# Edits to a two-helix binder for a pyrophosphokinase

The target is 2-amino-4-hydroxy-6-hydroxymethyldihydropteridine pyrophosphokinase, from Flavobacteriales.

Target sequence: MQPDLCAVIVHIATGSNLGDRINHLDAADAALNALGRVLRISPTYETAAIGMAPGTPDFLNRVVELALDDRWESDPEGLMQALLRIEQDMGRTRTRGAVISRPIDLDIVLWGDRGLDLPHLTVPHARMLQRRFVLQPLADLVPEHLIPGTHRTVAEHLQDLPADVPDIAPWPTA

Starting binder, 64 residues, the first reference: MKIELTYEEYEAIYEILEELIGRVNALMRSGEISAEMAYALLKPIFKEQNKVDEAMEEVEKKEQ

Predicted complex (target, then binder):
């Protein structure tokens, strides 16, 4: 028996700090099912908007594990554009003075075992690997996944975060 | 004839649209509709919500 062609598995970080945040995350999950099959959704975390303008709403963050439709497997920039379209459809970034909030952010964190370094798309992006609100929900799904180019697992990256990286809390609180 | 609403009236419509989004999501979570059907219903709701958000922004600028 030939092994079935495995779909490319991607991990999408989703986040919201505007309006009904969990509704926006749930709607984004529905939209991602148009790009493939949502396999798993991580627990949701609340993160303070530390380092942002005072009054910036707290984020809800999670990670979606998605088996891509065949059409995206060789077109990562096309997938990025599809994600940007979902963000646009769900609504604009709202700016009130220095406060920035948005209905949804969608970011590709992992593209299977591959590193991508394209003109407008780097996966994984080094800044995401420095964020507890990305690494914790990612580790809930794939703790043993090796991060391309680092020889370390998701769980090891999470464990090694500097102490000053902001903490997160499960949402809703138990 | 054009009808212009107050900020508060637009805000109420925005909140009604948020409630509708939540109801569609609940139908998806319960399994009553597929994720594909949920997003098909959500897209026009997002479209109307974006129009309301733009209208709220315009009314707010006039308040200056």

A structure prediction model produced every structure, contact and binding outcome described here; none was measured in a laboratory.

1. What happens when Y7N/E18F changes two positions on the binder's helix 1? The round ends in a large predicted loss, and the reference stays as it was. In the reference, Y7 only grazes the target's R96, while E18 hydrogen-bonds to H24 on a target helix. With both edits in, the model settles on no reliable placement for N7 or F18. Phenylalanine has no polar group to replace the bond to H24, which may contribute, but the pair cannot be divided into separate effects.

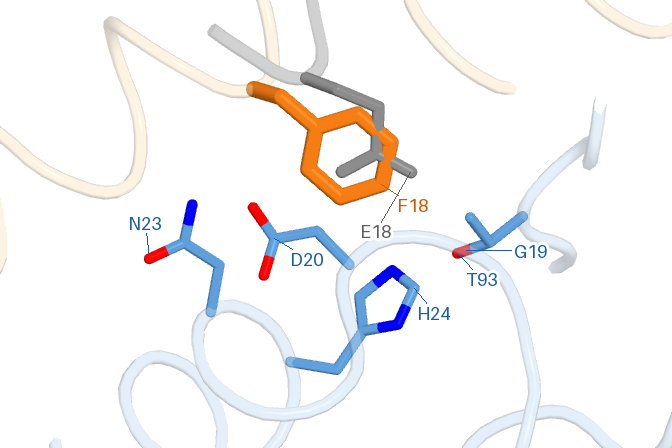
Close-up of E18F, with the old side chain gray, the new one orange, and the target's G19, D20, N23, H24 and T93 blue. Throughout, dashed lines are the polar contacts of just the one model drawn; the text counts only contacts that most of the models share.

2. Does the same helix 1 position accept a shorter acid, E18D? It does, with essentially no predicted change, and the reference keeps E18. The glutamate's bond to the target's H24 gives way to other contacts: D18 hydrogen-bonds through its side chain to the backbone of D20, rests against D20, and uses its own backbone to bond with N23. A likely reason for the even result is that the negative charge remains and one polar contact is exchanged for others.

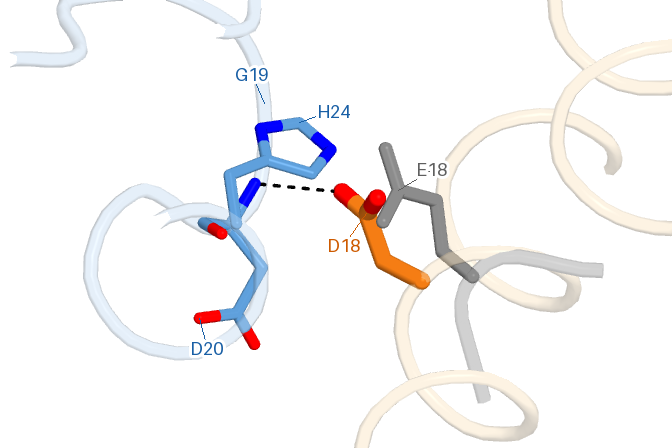
Close-up of E18D beside the target's G19, D20 and H24.

3. On helix 2, how does D53Y fare, with an aromatic residue in place of an acid? It brings a plain predicted loss, so D53 remains. That aspartate forms salt bridges with the target's R92 and R94, whereas Y53 has no dependable placement. Tyrosine is far bulkier than aspartate and carries no charge. Bulk may be the trouble, but the contacts do not settle it.

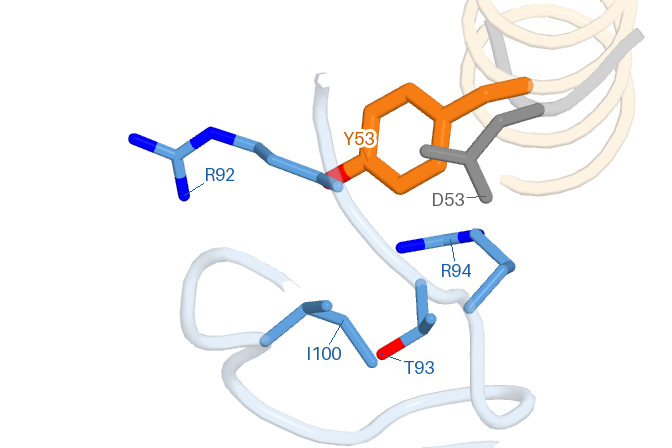
Close-up of D53Y with the target's R92, T93, R94 and I100.

4. What if N25, on helix 1, is trimmed to serine by N25S? The prediction hardly moves, and the reference keeps N25. The asparagine hydrogen-bonds to the backbone of the target's N23 and lies against D26. S25 keeps the first contact and gives up the second. It seems that a small polar side chain is enough here.

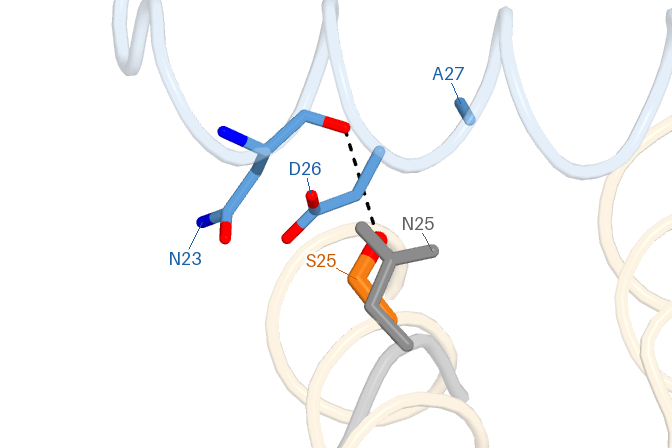
Close-up of N25S with the target's N23, D26 and A27.

5. N50Q/E54D lengthens one helix 2 side chain and shortens another; what does the pair do? It gives a plain predicted gain, and both edits are carried forward. N50 had bonded to the backbone of the target's D89; Q50 instead bonds to the backbone of R92 and packs against that residue. D54 preserves the salt bridge to R92 that E54 made. Elsewhere, the binder's K43 gains a salt bridge with D89, while E57 loses its own with R92. Glutamine's extra length may help it engage R92, but the two edits are not tested apart.

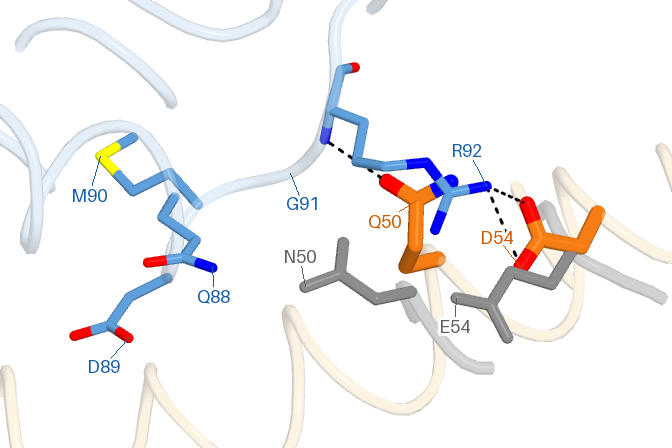
Close-up of N50Q and E54D with the target's Q88, D89, M90, G91 and R92.

6. Can the new reference take Y14F/K43M, one edit on each helix? The answer is a large predicted loss, and neither edit is kept. Y14 has only slight contact with the target's L18 and R94, but K43 holds a salt bridge with D89. Neither F14 nor M43 is placed reliably. Methionine is uncharged and cannot restore that salt bridge, a plausible part of the loss, though Y14F may share in it.

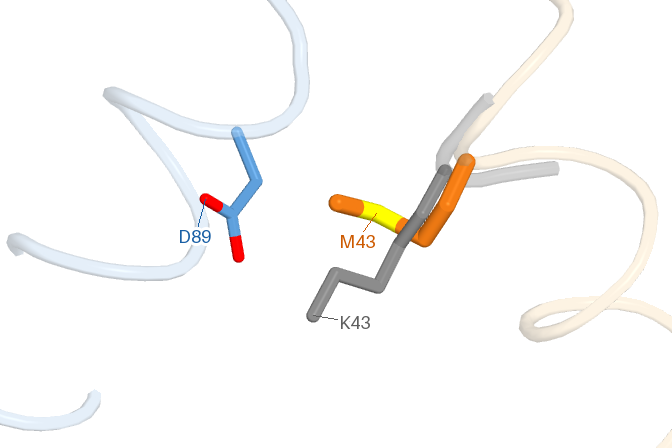
Close-up of K43M with the target's D89.

7. E18H/Y39M also touches both helices; is it tolerated? No: the predicted loss is large, and the reference is unchanged. E18 now hydrogen-bonds to the backbone of the target's D20, and Y39 packs against A30 and A31 while bonding to D89. The model gives neither replacement a trustworthy position. Methionine has neither tyrosine's ring nor its hydroxyl, which may matter at 39, but the share owed to each edit is unknown.

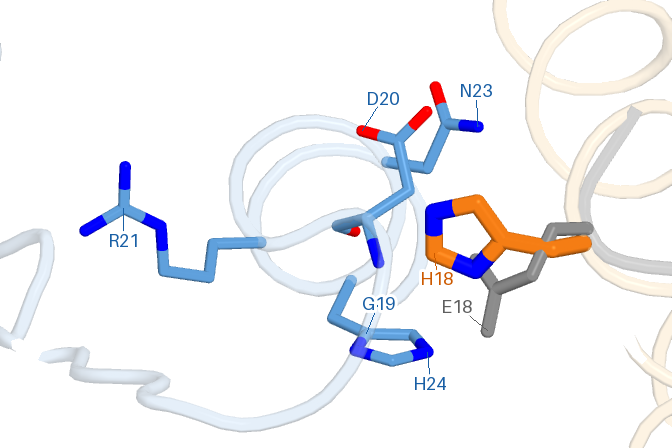
Close-up of E18H, the variant laid onto the earlier design's pose, with the target's G19, D20, R21, N23 and H24.

8. What follows from removing two acids at once, with E18K on helix 1 and E60Y near the end of helix 2? A large predicted loss follows, and both glutamates stay. E18 bonds to the backbone of the target's D20, and E60 forms a salt bridge with R96, on a target strand. K18 and Y60 both lack a dependable placement. Tyrosine cannot supply the negative charge that pairs with R96, so that lost attraction is one possible cause; the reversed charge at 18 is another.

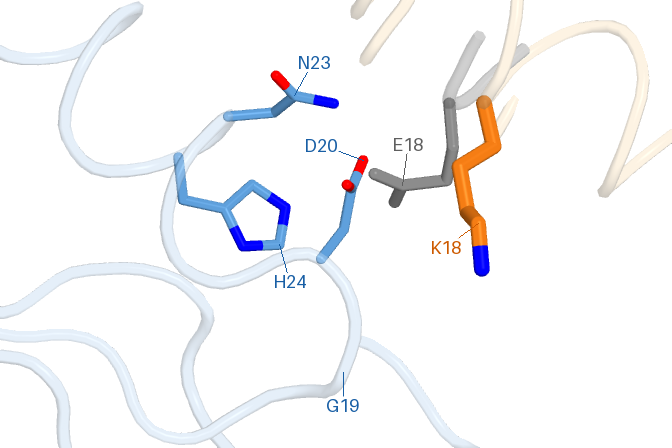
Close-up of E18K with the target's G19, D20, N23 and H24.

9. R29K swaps one positive residue for another on helix 1; does it matter? It earns a plain predicted gain, and K29 joins the reference. Both the old arginine and the new lysine form a salt bridge with the target's D26. The contacts therefore show why the edit is tolerated, but not why it improves the prediction.

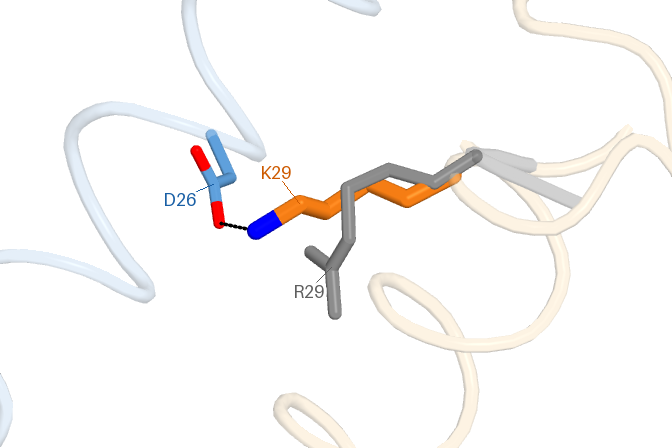
Close-up of R29K with the target's D26.

10. On helix 2, what does Y39W/E57D achieve? This round is another plain predicted gain, and both edits enter the reference. Y39 was packing against the target's A30 and A31; W39 covers those two and also I86, D89 and M90. E57 was only grazing T95 and R96, while D57 forms a salt bridge with R96. In exchange, the binder's A35 loses its contact with A30, and K43 now packs against D89 without a salt bridge. Tryptophan's larger aromatic surface plausibly helps, but E57D could deserve some of the credit.

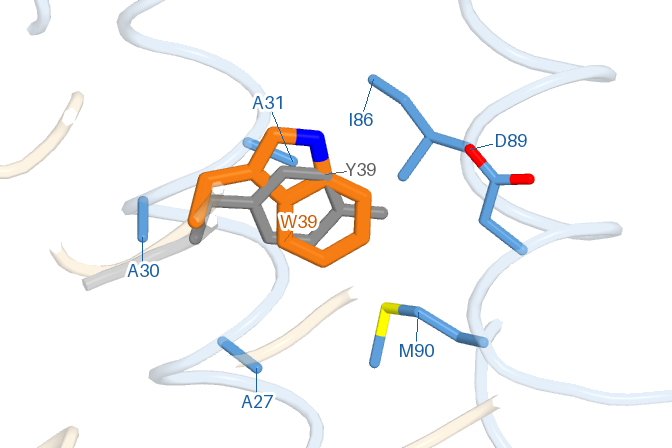
Close-up of Y39W with the target's A27, A30, A31, I86, D89 and M90.

11. How does the reference respond to E18N/F46V, a neutral amide on helix 1 and a smaller nonpolar residue on helix 2? It responds with a large predicted loss, and neither edit is kept. N18 is hardly idle: it bonds to the target's D20 and N23. F46, however, packs against H24, A27 and M90, and V46 keeps only M90. The binder's Q50 also loses R92, and D53 its salt bridge with R96, though K43 and K47 both gain salt bridges with D89. Valine's smaller surface may explain part of the loss, without clearing E18N.

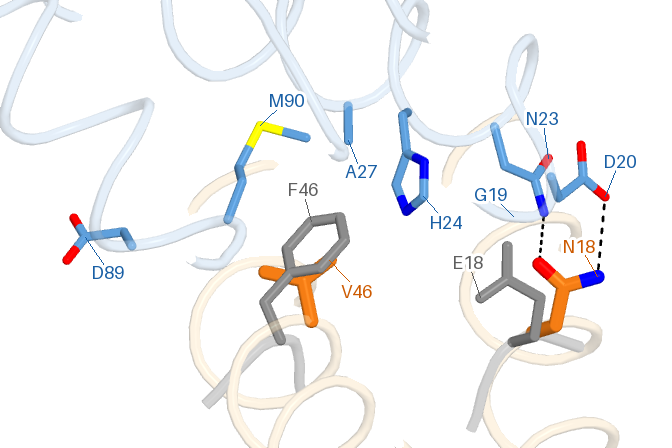
Close-up of E18N and F46V with the target's G19, D20, N23, H24, A27, D89 and M90.

12. Would larger side chains at both positions of N25Q/L42F serve better? They bring a large predicted loss, and N25 and L42 stay. Q25 bonds to the target's D26 and packs on N23 and D26, but loses the bond to N23's backbone. F42 still packs against A27, as L42 did. Nearby, the binder's I21 loses N23 and K29 loses its salt bridge with D26, outweighing, it seems, a few new contacts elsewhere. The added bulk may disturb these neighbors, but which edit is responsible remains open.

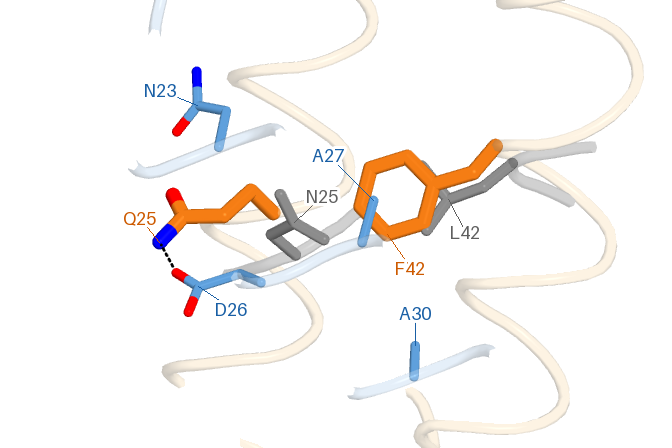
Close-up of N25Q and L42F with the target's N23, D26, A27 and A30.

13. What becomes of helix 2 under A35H/F46M? The outcome is a large predicted loss, with the reference unchanged. A35 sits against the target's N33, and F46 against H24, A27 and M90; neither replacement has a reliable placement. Histidine is much larger than alanine, and methionine lacks phenylalanine's ring. Either difference could contribute.

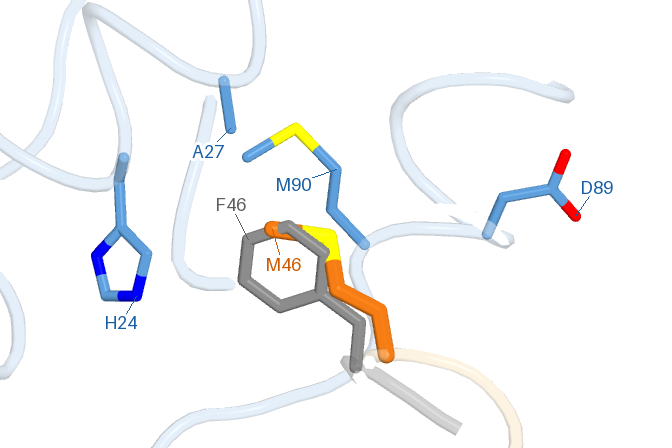
Close-up of F46M with the target's H24, A27, D89 and M90.

14. N25Y/W39Y puts a tyrosine on each helix; does the reference bear it? It suffers a large predicted loss, and both edits are dropped. N25 bonds to the backbone of the target's N23 and packs on D26, while W39 spans A30, A31, I86, D89 and M90. Neither tyrosine is placed with any certainty. Since earlier references carried Y39, the bulky Y25 is a reasonable suspect, but the pair does not prove it.

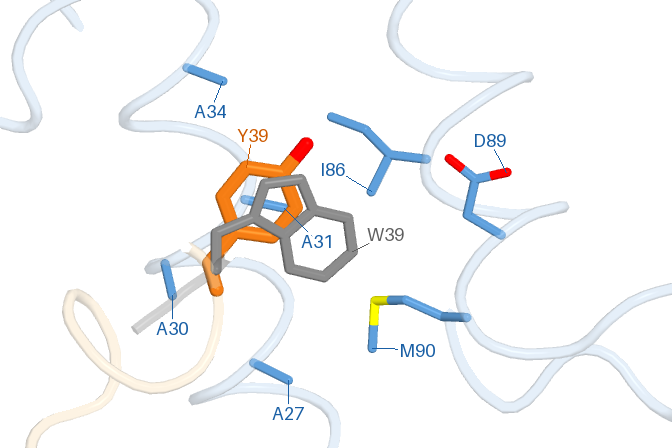
Close-up of W39Y with the target's A27, A30, A31, A34, I86, D89 and M90.

15. Can the small A38, beside W39 on helix 2, be enlarged by A38L? This single edit causes a large predicted loss, so alanine stays. A38 merely skims the target's A30, whereas L38 packs against it. Meanwhile W39 loses A30 and shifts toward A27, and the binder's K43 comes near R85, a like charge. The bulkier leucine probably crowds W39 out of its place on A30.

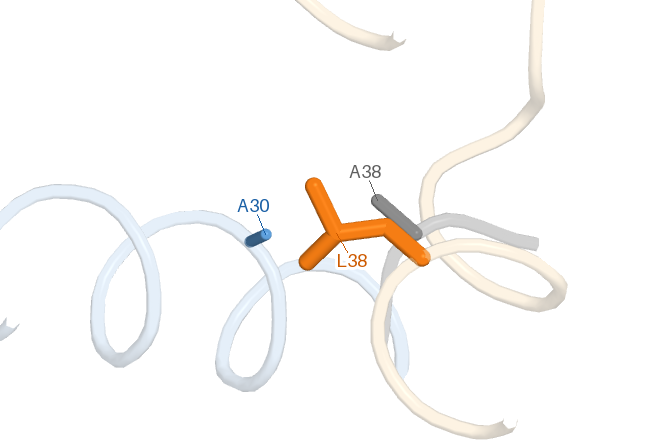
Close-up of A38L with the target's A30.

16. Position 53 returns with D53L, a nonpolar side chain instead of an acid; what now? There is a plain predicted gain, and L53 is carried forward. D53 had salt bridges with the target's R94 and R96; L53 packs on R94 instead. The binder's D57 loses its salt bridge with R96, while Y14 and E18 gain packing on G19 and E18 also bonds to H24. Leucine may suit the hydrocarbon part of arginine's side chain, though the contacts only partly account for a gain that costs salt bridges.

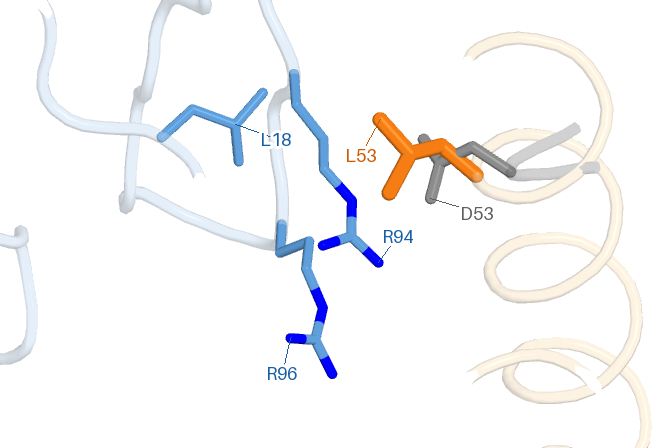
Close-up of D53L with the target's L18, R94 and R96.

17. With L53 in place, can D57 on helix 2 lose its charge through D57Q? The single edit produces a large predicted loss, and D57 stays. The aspartate forms a salt bridge with the target's R94; Q57 makes a hydrogen bond to R92 instead. The binder's Y7 also loses its bond to R96, and Y14 and E18 their packing on G19, despite a new salt bridge from K43 to D89. Glutamine is neutral, so losing the charge pairing is a likely reason.

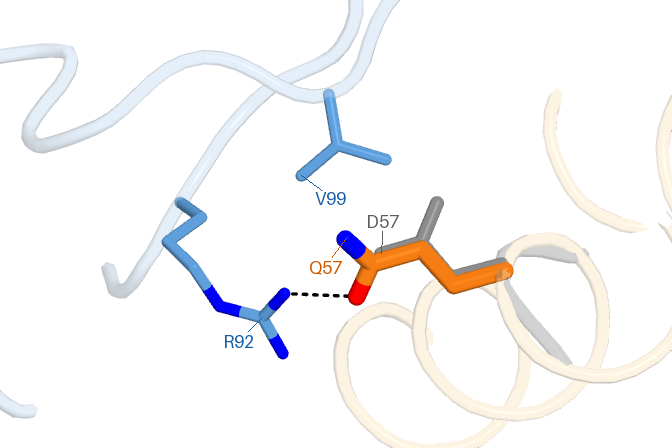
Close-up of D57Q, the old binder laid onto the new pose, with the target's R92 and V99.

The last reference is the best design overall, a large predicted gain over the start. It carries N50Q, E54D, R29K, Y39W, E57D and D53L.

Final binder sequence: MKIELTYEEYEAIYEILEELIGRVNALMKSGEISAEMAWALLKPIFKEQQKVLDAMDEVEKKEQ

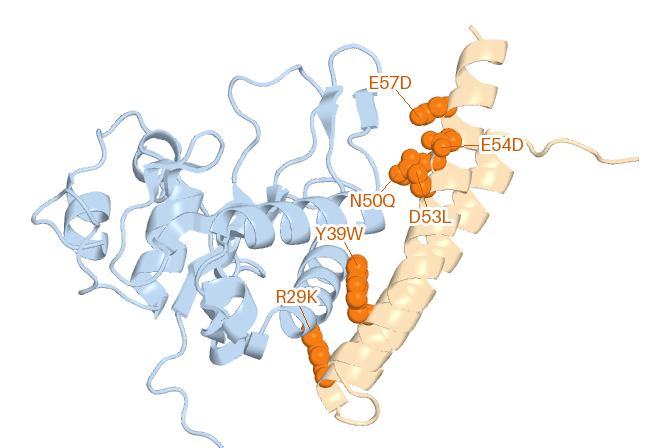
The whole final complex, with the target pale blue, the binder pale orange, and the side chains that differ from the start shown as orange spheres.

What, then, does this target want from a binder? The predictions favor a nonpolar center on helix 2. W39 covers the target's A30, A31, I86, D89 and M90, with L42 on A27 and F46 on H24, A27 and M90. Broad aromatic side chains look suited to 39 and 46; smaller or ringless substitutes there appear only in losing pairs, so their individual cost is uncertain. Positions 35 and 38 seem to need alanine's small size, with the clearest evidence at 38, where leucine fails alone.

Toward the end of helix 2, the target's R92, R94 and R96 favor acids at 54, 57 and 60. Neutralizing 57 is costly by itself; the case for 60 rests on a pair. Position 53 is the exception: leucine improves on aspartate, though tyrosine lost in an earlier reference. Q50 suits R92, and a positive K43 suits D89, again with evidence only from pairs.

On helix 1, the predictions favor an acid at 18, where glutamate and aspartate perform alike, and a small polar residue at 25, where asparagine and serine do. The other choices at both positions came with partner edits, so caution is due. Lysine at 29 is preferred to arginine opposite D26. Above all, avoid discarding a charge that faces an opposite one without a good replacement contact, and avoid adding bulk where the helix sits close to the target.